Editing a nanobody against a PemK/MazF family toxin

A tryptophan, the only one in the target, lay on a β-strand beneath the framework of the starting nanobody. The target was a type II toxin-antitoxin system PemK/MazF family toxin from Neglectibacter timonensis, and the binder was a 121-residue VHH. All structures and effects on binding here are a prediction model's plausible guesses, and none was measured.

Target sequence: MIDVTIQTGDMYWCDLGAGGDSDKIRKMRPVIVVKCEQNSTLAHVVPLTGNPHKPRNLRHITIMGYGLHKPSTTLIEQVCLVEKASLNGRIGSIRGTEELEQILTCLAQYFSPDAA

Starting binder sequence: QVQLVETGGGSVQAGDSLTLSCAASERISSFNLIGWYRQVPGKEREPVAALLIARDATNYADSVEGRFTISRDNAKNTMYLRMSSLKPEDTAVYYCAAVRLTSSGTLRYYWGQGTQVTVSS

Numbering runs sequentially along each chain rather than by an antibody scheme. In the starting model, the binder's CDR3 paired backbone to backbone with the target's N-terminal strand, while its CDR1 and CDR2 met the surface around target Asn88. This design was the first running best, and each variant was built on the running best of the moment.

1. L33I changed a CDR1 leucine that rested against target Asn88. The variant's predicted engagement with the target faded, and it had no reliable pose. Isoleucine branches closer to the backbone than leucine, so shape probably mattered more than hydrophobicity.

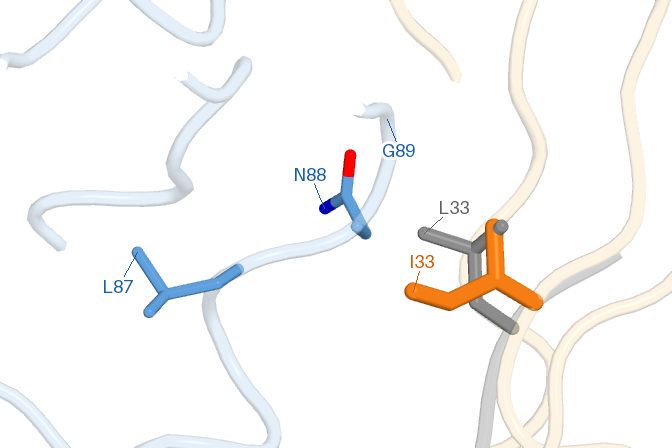
L33I beside target Leu87, Asn88 and Gly89, with the old side chain gray, the new one orange and target residues blue. Only one of the repeated predictions is pictured each time, with dashes for its possible hydrogen bonds; the text follows the consensus of the predictions, so the two can differ.

2. A50S replaced a CDR2 alanine that also touched target Asn88. Predicted binding was down against the running best. The binder could not be placed with confidence; perhaps a hydroxyl was costly to bury where a methyl group had fitted.

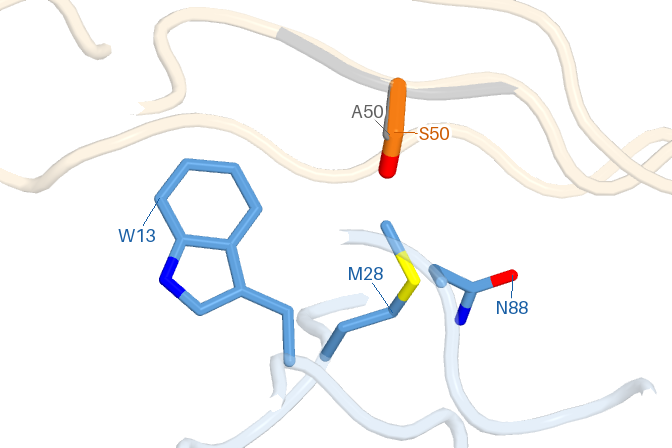
A50S near target Trp13, Met28 and Asn88, with the variant laid onto the earlier pose.

3. R108W replaced a CDR3 arginine that lay against target Met1 and Asp3, forming a salt bridge with the latter. The modelled complex was looser than with the running best. No dependable pose emerged, plausibly because tryptophan offered bulk without a charge to answer the aspartate.

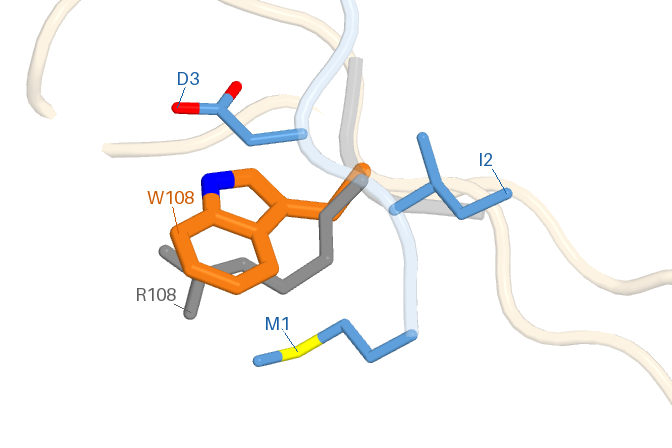
R108W beside target Met1, Ile2 and Asp3.

4. S104Q+Y109T altered CDR3 at Ser104, which had no steady contact, and Tyr109, which touched target Val4 and shared a backbone hydrogen bond with target Ile2. Predicted engagement weakened. The pose was uncertain, and the two edits' effects could not be separated.

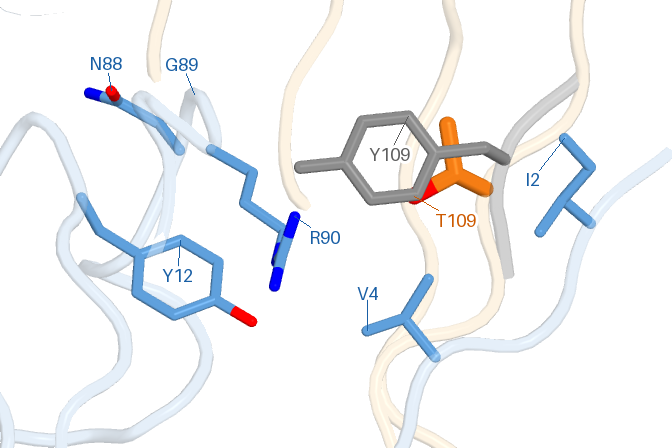
Y109T among target Ile2, Val4, Tyr12 and Asn88.

5. Y109Q changed only that tyrosine, the partner of target Ile2 and Val4. Computed binding fell below the running best, with no settled pose. Glutamine can make the same backbone bond, so the loss probably reflected the missing aromatic ring.

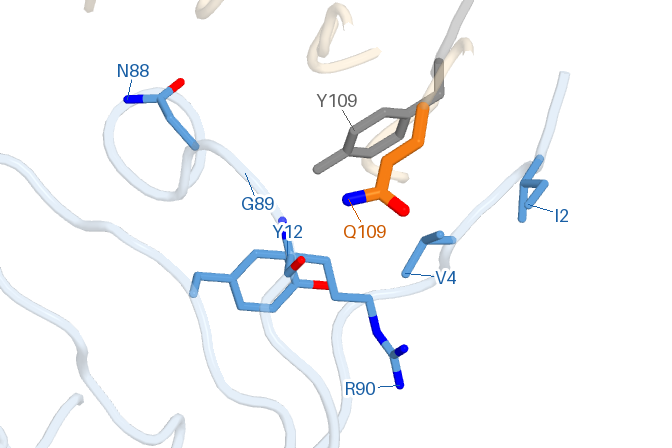
Y109Q among target Ile2, Val4, Tyr12 and Asn88.

6. N59D+R108V replaced CDR2 Asn59, which touched target Met28, and CDR3 Arg108, the salt-bridge partner of target Asp3. The complex was predicted to be looser, and its geometry was unresolved. Valine could not keep the bridge, and the new aspartate may have been unwelcome near target Asp15, but neither edit was isolated.

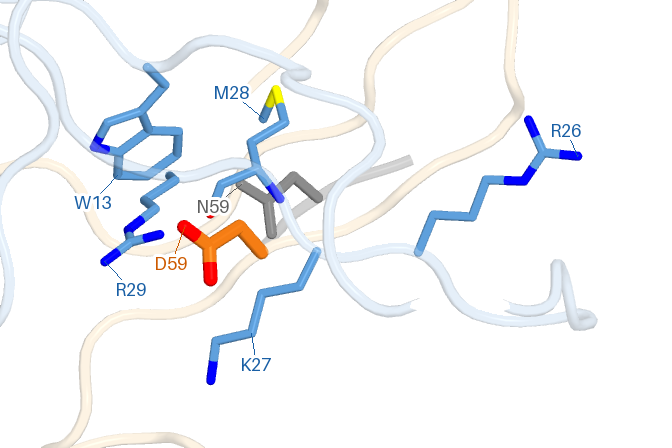
N59D near target Trp13, Arg26 and Met28.

7. Y110R replaced a CDR3 tyrosine lying against target Met1. The variant's expected engagement declined. No trustworthy pose remained, though a charged side chain would plausibly suit methionine less well than an aromatic face. The starting design was still the running best.

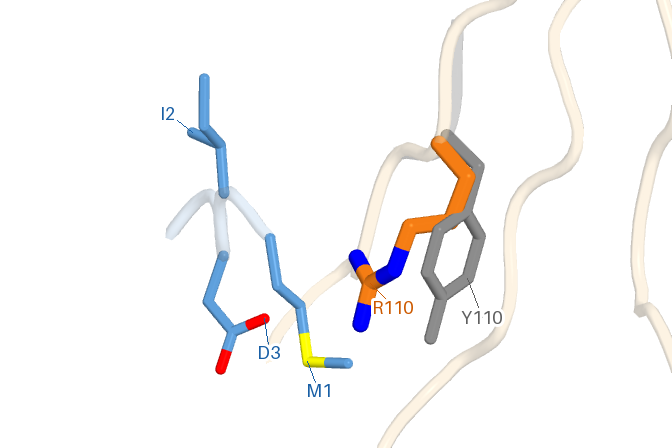
Y110R beside target Met1, Ile2 and Asp3.

8. A57R+N59S changed CDR2 Ala57, which grazed target Asp15, and Asn59, which touched target Met28. Predicted binding was far up, and this variant became the running best. Binder Arg57 lay against target Asp15 and formed a salt bridge with it, while binder Ser59 fitted against target Asp15 and Arg26. A charge pair with a small polar neighbour probably suited this patch of mixed charge, although the credit belonged to the edits jointly.

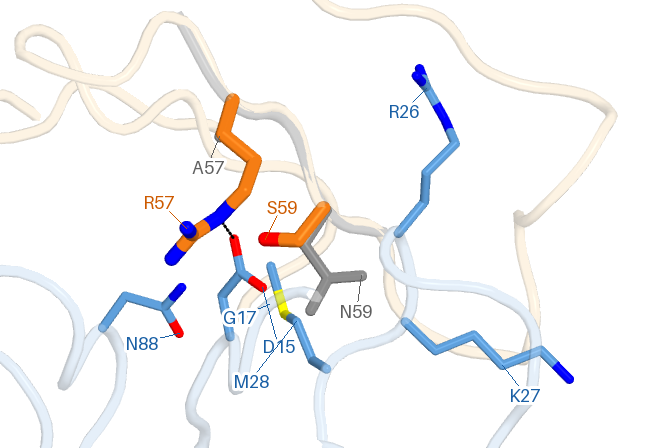
A57R+N59S near target Asp15, Arg26, Met28 and Asn88, with the old binder laid onto the new pose.

9. T58Y+S59D replaced CDR2 Thr58, which brushed target Asp15, Ile25 and Arg26, and Ser59, which sat against target Asp15 and Arg26. The modelled complex was far looser than with the running best and lacked a reliable pose. Tyrosine may have crowded the site, or the added carboxylate may have repelled target Asp15.

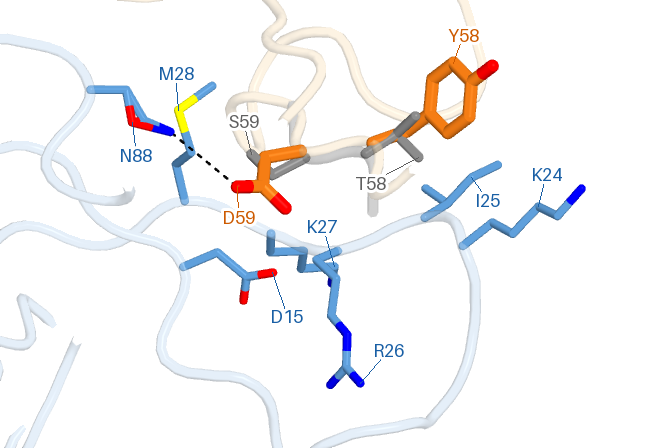
T58Y+S59D near target Asp15, Lys24, Ile25 and Arg26.

10. L33I again altered the leucine on target Asn88, now in a binder carrying A57R+N59S. Predicted engagement faded sharply. Binder Ile33 touched target Ala85, Ser86 and Asn88, and binder Tyr109 gained contacts with target Asn88 and Gly89, but binder Arg57 lost its packing against target Asp15. The altered branching may have shifted the binder at CDR2's expense.

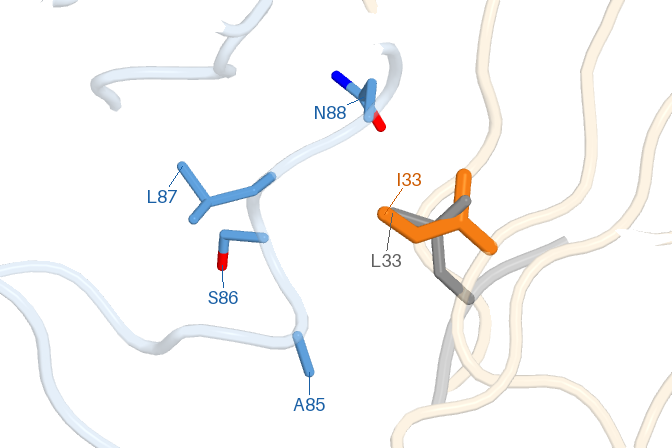
L33I beside target Ala85, Ser86, Leu87 and Asn88.

11. R108L replaced the arginine that touched target Met1 and bridged to target Asp3. Computed binding was far down against the running best. Leucine still touched both residues, and binder Thr106 also reached target Asp3, but the salt bridge was gone. Because the packing survived, charge was probably what made the arginine valuable.

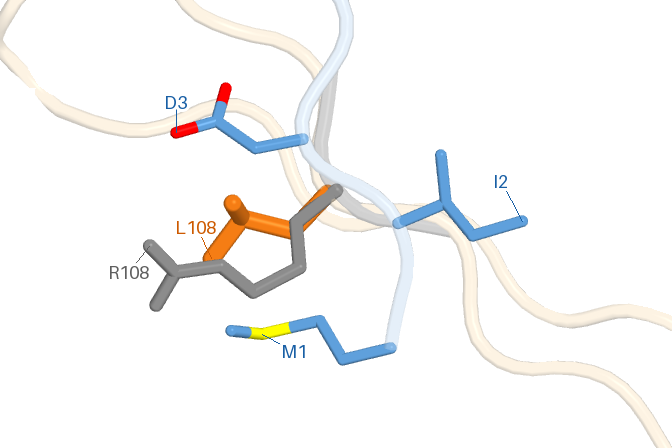
R108L beside target Met1, Ile2 and Asp3.

12. R55H+Y110M changed CDR2 Arg55, whose salt bridge had moved from target Asp15 in the starting design to target Glu83, and CDR3 Tyr110, which rested on target Met1. The predicted complex was looser than with the running best. Binder His55 touched and hydrogen-bonded to target Glu83, binder Met110 only skimmed target Met1, and binder Arg57 lost its packing on target Asp15. Either the lost charge pair or the lost ring could have been responsible.

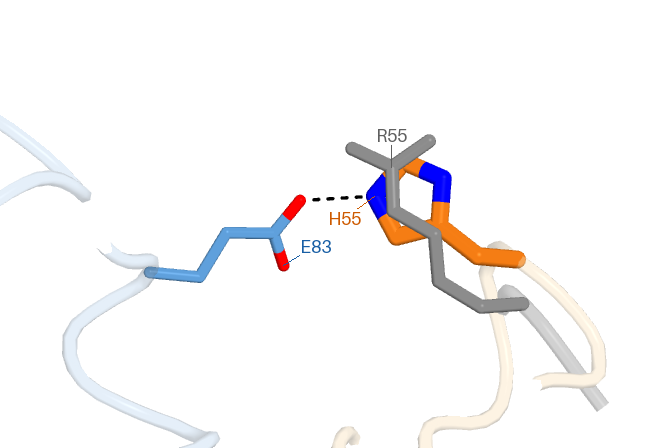
R55H beside target Glu83.

13. R57A+R108Y replaced the binder arginines that paired with target Asp15 and Asp3, respectively. Expected engagement dropped steeply, and no credible pose was found. Neither replacement was positively charged, so the loss of both salt bridges was a likely cause, in unknown shares.

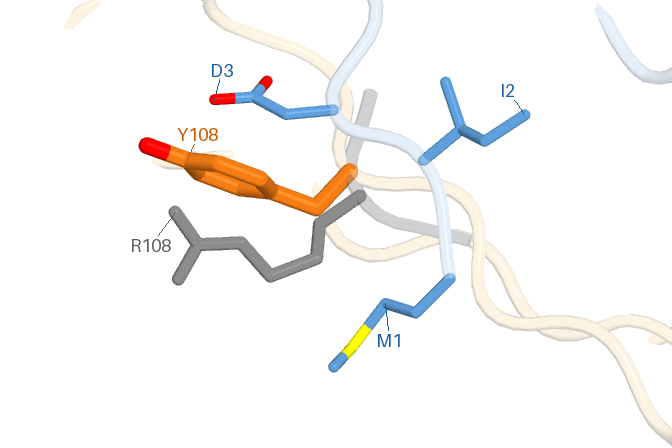
R108Y beside target Met1, Ile2 and Asp3.

14. R100H changed a CDR3 arginine with no lasting target contact. Predicted binding was up, and the edit joined A57R+N59S in the running best. Binder His100 made no steady contact either. Elsewhere, target Asn88 gained packing from binder Tyr37 and a hydrogen bond from binder Ser59, while binder Asn32 left target Ala85. An effect on loop shape was possible, but no direct contact explained the gain.

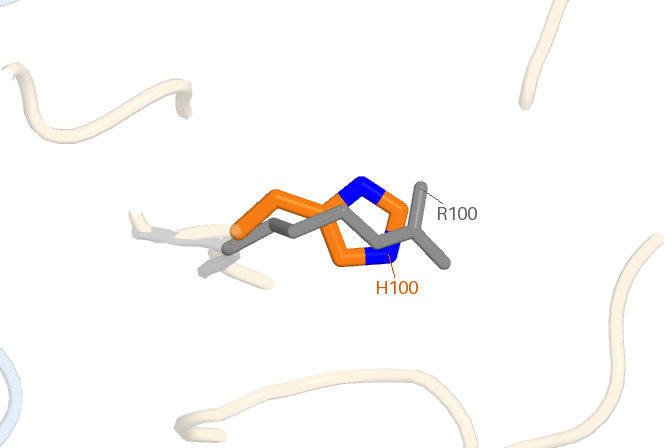
R100H, with no target residue close enough to be drawn.

15. L52N+G105T replaced CDR2 Leu52, which lay on target Ala85 and Ser86, and CDR3 Gly105, which grazed target Ile6, Gln38 and Lys84. The modelled complex was looser than with the running best. Binder Asn52 hydrogen-bonded to target Glu83 and Ser86, and binder Thr105 touched target Gln38 and made a backbone bond with target Ile6. Binder Ser59 lost its bond to target Asn88, so the new contacts may have come at the price of fit elsewhere.

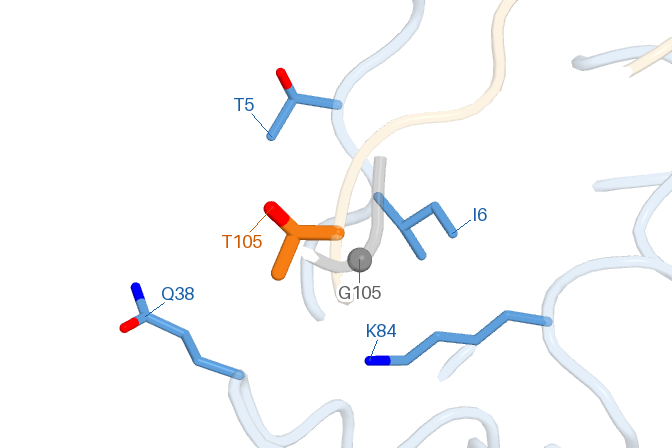
G105T among target Thr5, Ile6, Gln38 and Lys84.

16. S104Y+G105H enlarged two CDR3 residues that lightly touched target Gln38, the glycine also brushing target Ile6 and Lys84. Predicted engagement weakened. Binder Tyr104 stayed peripheral, while binder His105 bonded to the backbone of target Gln38 and Ser40 and lay along target Asn39 to Thr41. The bond from binder Ser59 to target Asn88 was lost again. This turn may have needed glycine's small size or flexibility, though the glycine edit was not isolated.

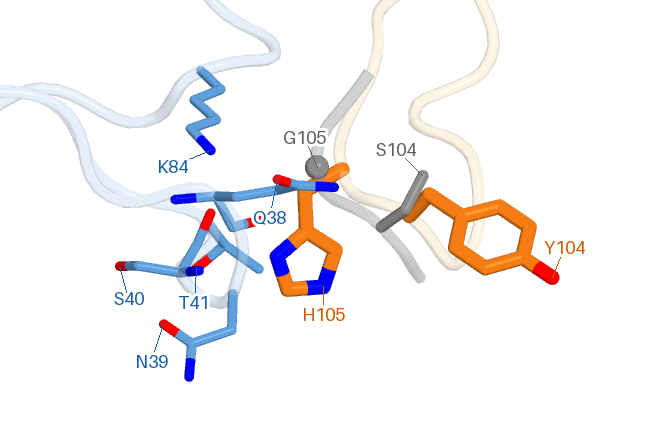
S104Y+G105H near target Gln38, Asn39, Ser40, Thr41 and Lys84.

17. R55S+L101E replaced binder Arg55, bridged to target Glu83, and CDR3 Leu101, which rested on target Thr41 and Lys84. Computed binding was far below the running best. Binder Ser55 had no steady contact. Binder Glu101 kept the leucine's partners and bonded to the backbone of target Ala85, but sat close to target Glu83. Removing a positive charge and adding a negative one probably turned attraction to that glutamate into repulsion.

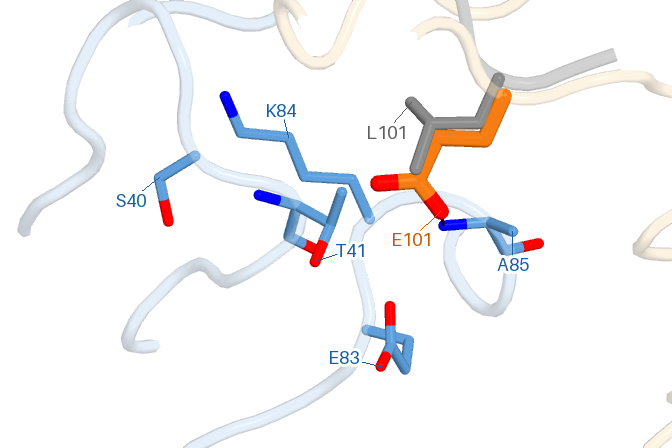
L101E among target Thr41, Glu83, Lys84 and Ala85.

18. L33I changed the leucine against target Asn88, this time with R100H also present. The complex was predicted to be far looser than with the running best. Binder Ile33 touched target Ala85 instead, and binder Thr106 gained contact with target Asp3 and Val4. The edit had now fared worse in three backgrounds, which suggested a preference for leucine's shape.

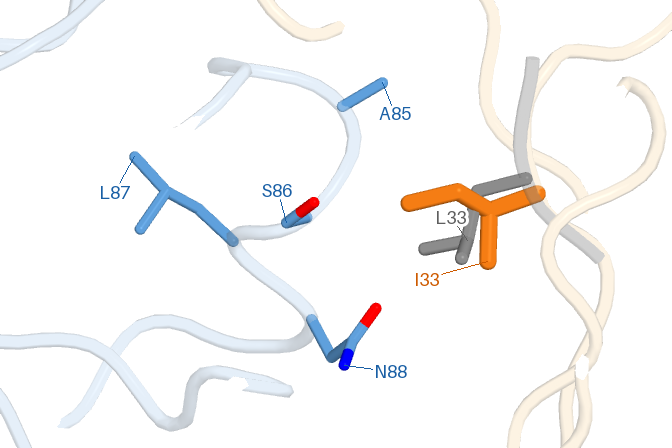
L33I near target Ala85, Ser86, Leu87 and Asn88.

19. L52N alone replaced the CDR2 leucine on target Ala85 and Ser86. Predicted engagement intensified, and the variant became the running best. Binder Asn52 hydrogen-bonded to target Glu83. Binder Arg55 gained packing on that glutamate and a bond from its own backbone to target Lys24, which binder Arg57 now touched too. An amide probably suited this polar surface better than leucine did. Variant 15 differed only by G105T, which marked that edit as the liability there.

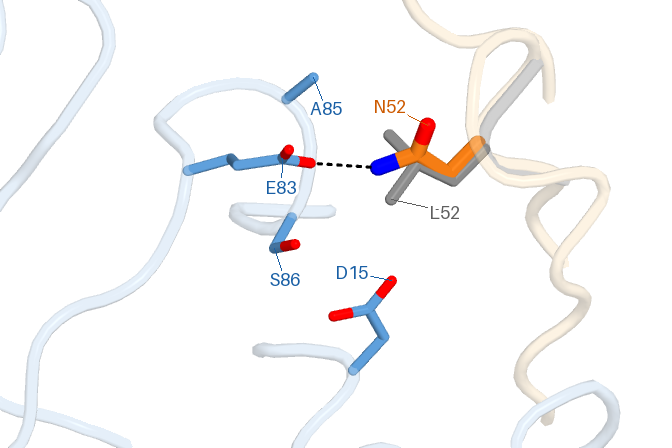
L52N near target Asp15, Glu83, Ala85 and Ser86.

The overall best was variant 19, carrying L52N+A57R+N59S+R100H. Its predicted binding was far better than the starting design's, and its interface was modelled with confidence.

Final binder sequence: QVQLVETGGGSVQAGDSLTLSCAASERISSFNLIGWYRQVPGKEREPVAALNIARDRTSYADSVEGRFTISRDNAKNTMYLRMSSLKPEDTAVYYCAAVHLTSSGTLRYYWGQGTQVTVSS

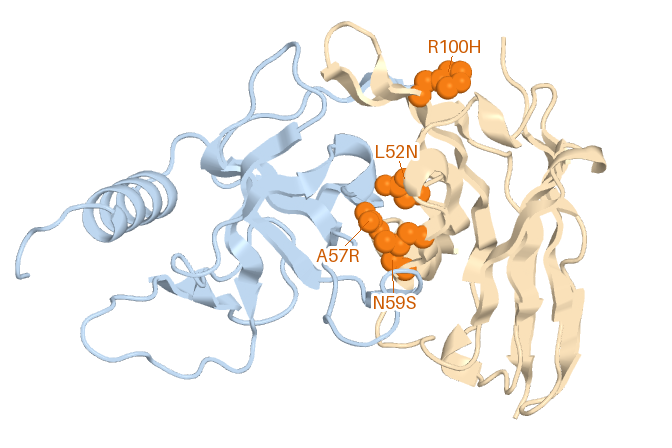
The final complex, with the target pale blue, the binder pale orange and side chains that differ from the start as orange spheres.

The predictions favored a binder that paired its backbone with two stretches of the target. In CDR3, Leu107 and Tyr109 bonded to target Val4 and Ile2. In and just after CDR2, Thr58 and Tyr60 bonded along target Lys24, Arg26 and Met28. Opposite charges flanked these pairings: binder Arg108 met target Asp3, binder Arg57 met target Asp15, binder Arg55 met target Glu83, and binder Glu65 met target Lys27. Single edits supported the need for charge most clearly at binder position 108.

Elsewhere on the binder, the models favored leucine at 33, alanine at 50, a hydrogen-bonding asparagine at 52 and aromatic rings at 109 and 110. A small serine at 59 did well alongside Arg57, and histidine at 100 seemed to help indirectly. The unedited framework residues Tyr37 and Pro47 covered target Asn88 and Trp13, respectively.

The predictions argued against isoleucine at binder position 33 and against giving up the arginines that faced acidic residues. On the evidence of combined edits, they also disfavored acidic side chains at 59 or 101, bulk at 58 and replacement of Gly105. Several variants gained contacts yet lost predicted binding, so matching charge and shape appeared to count for more than touching more of the target.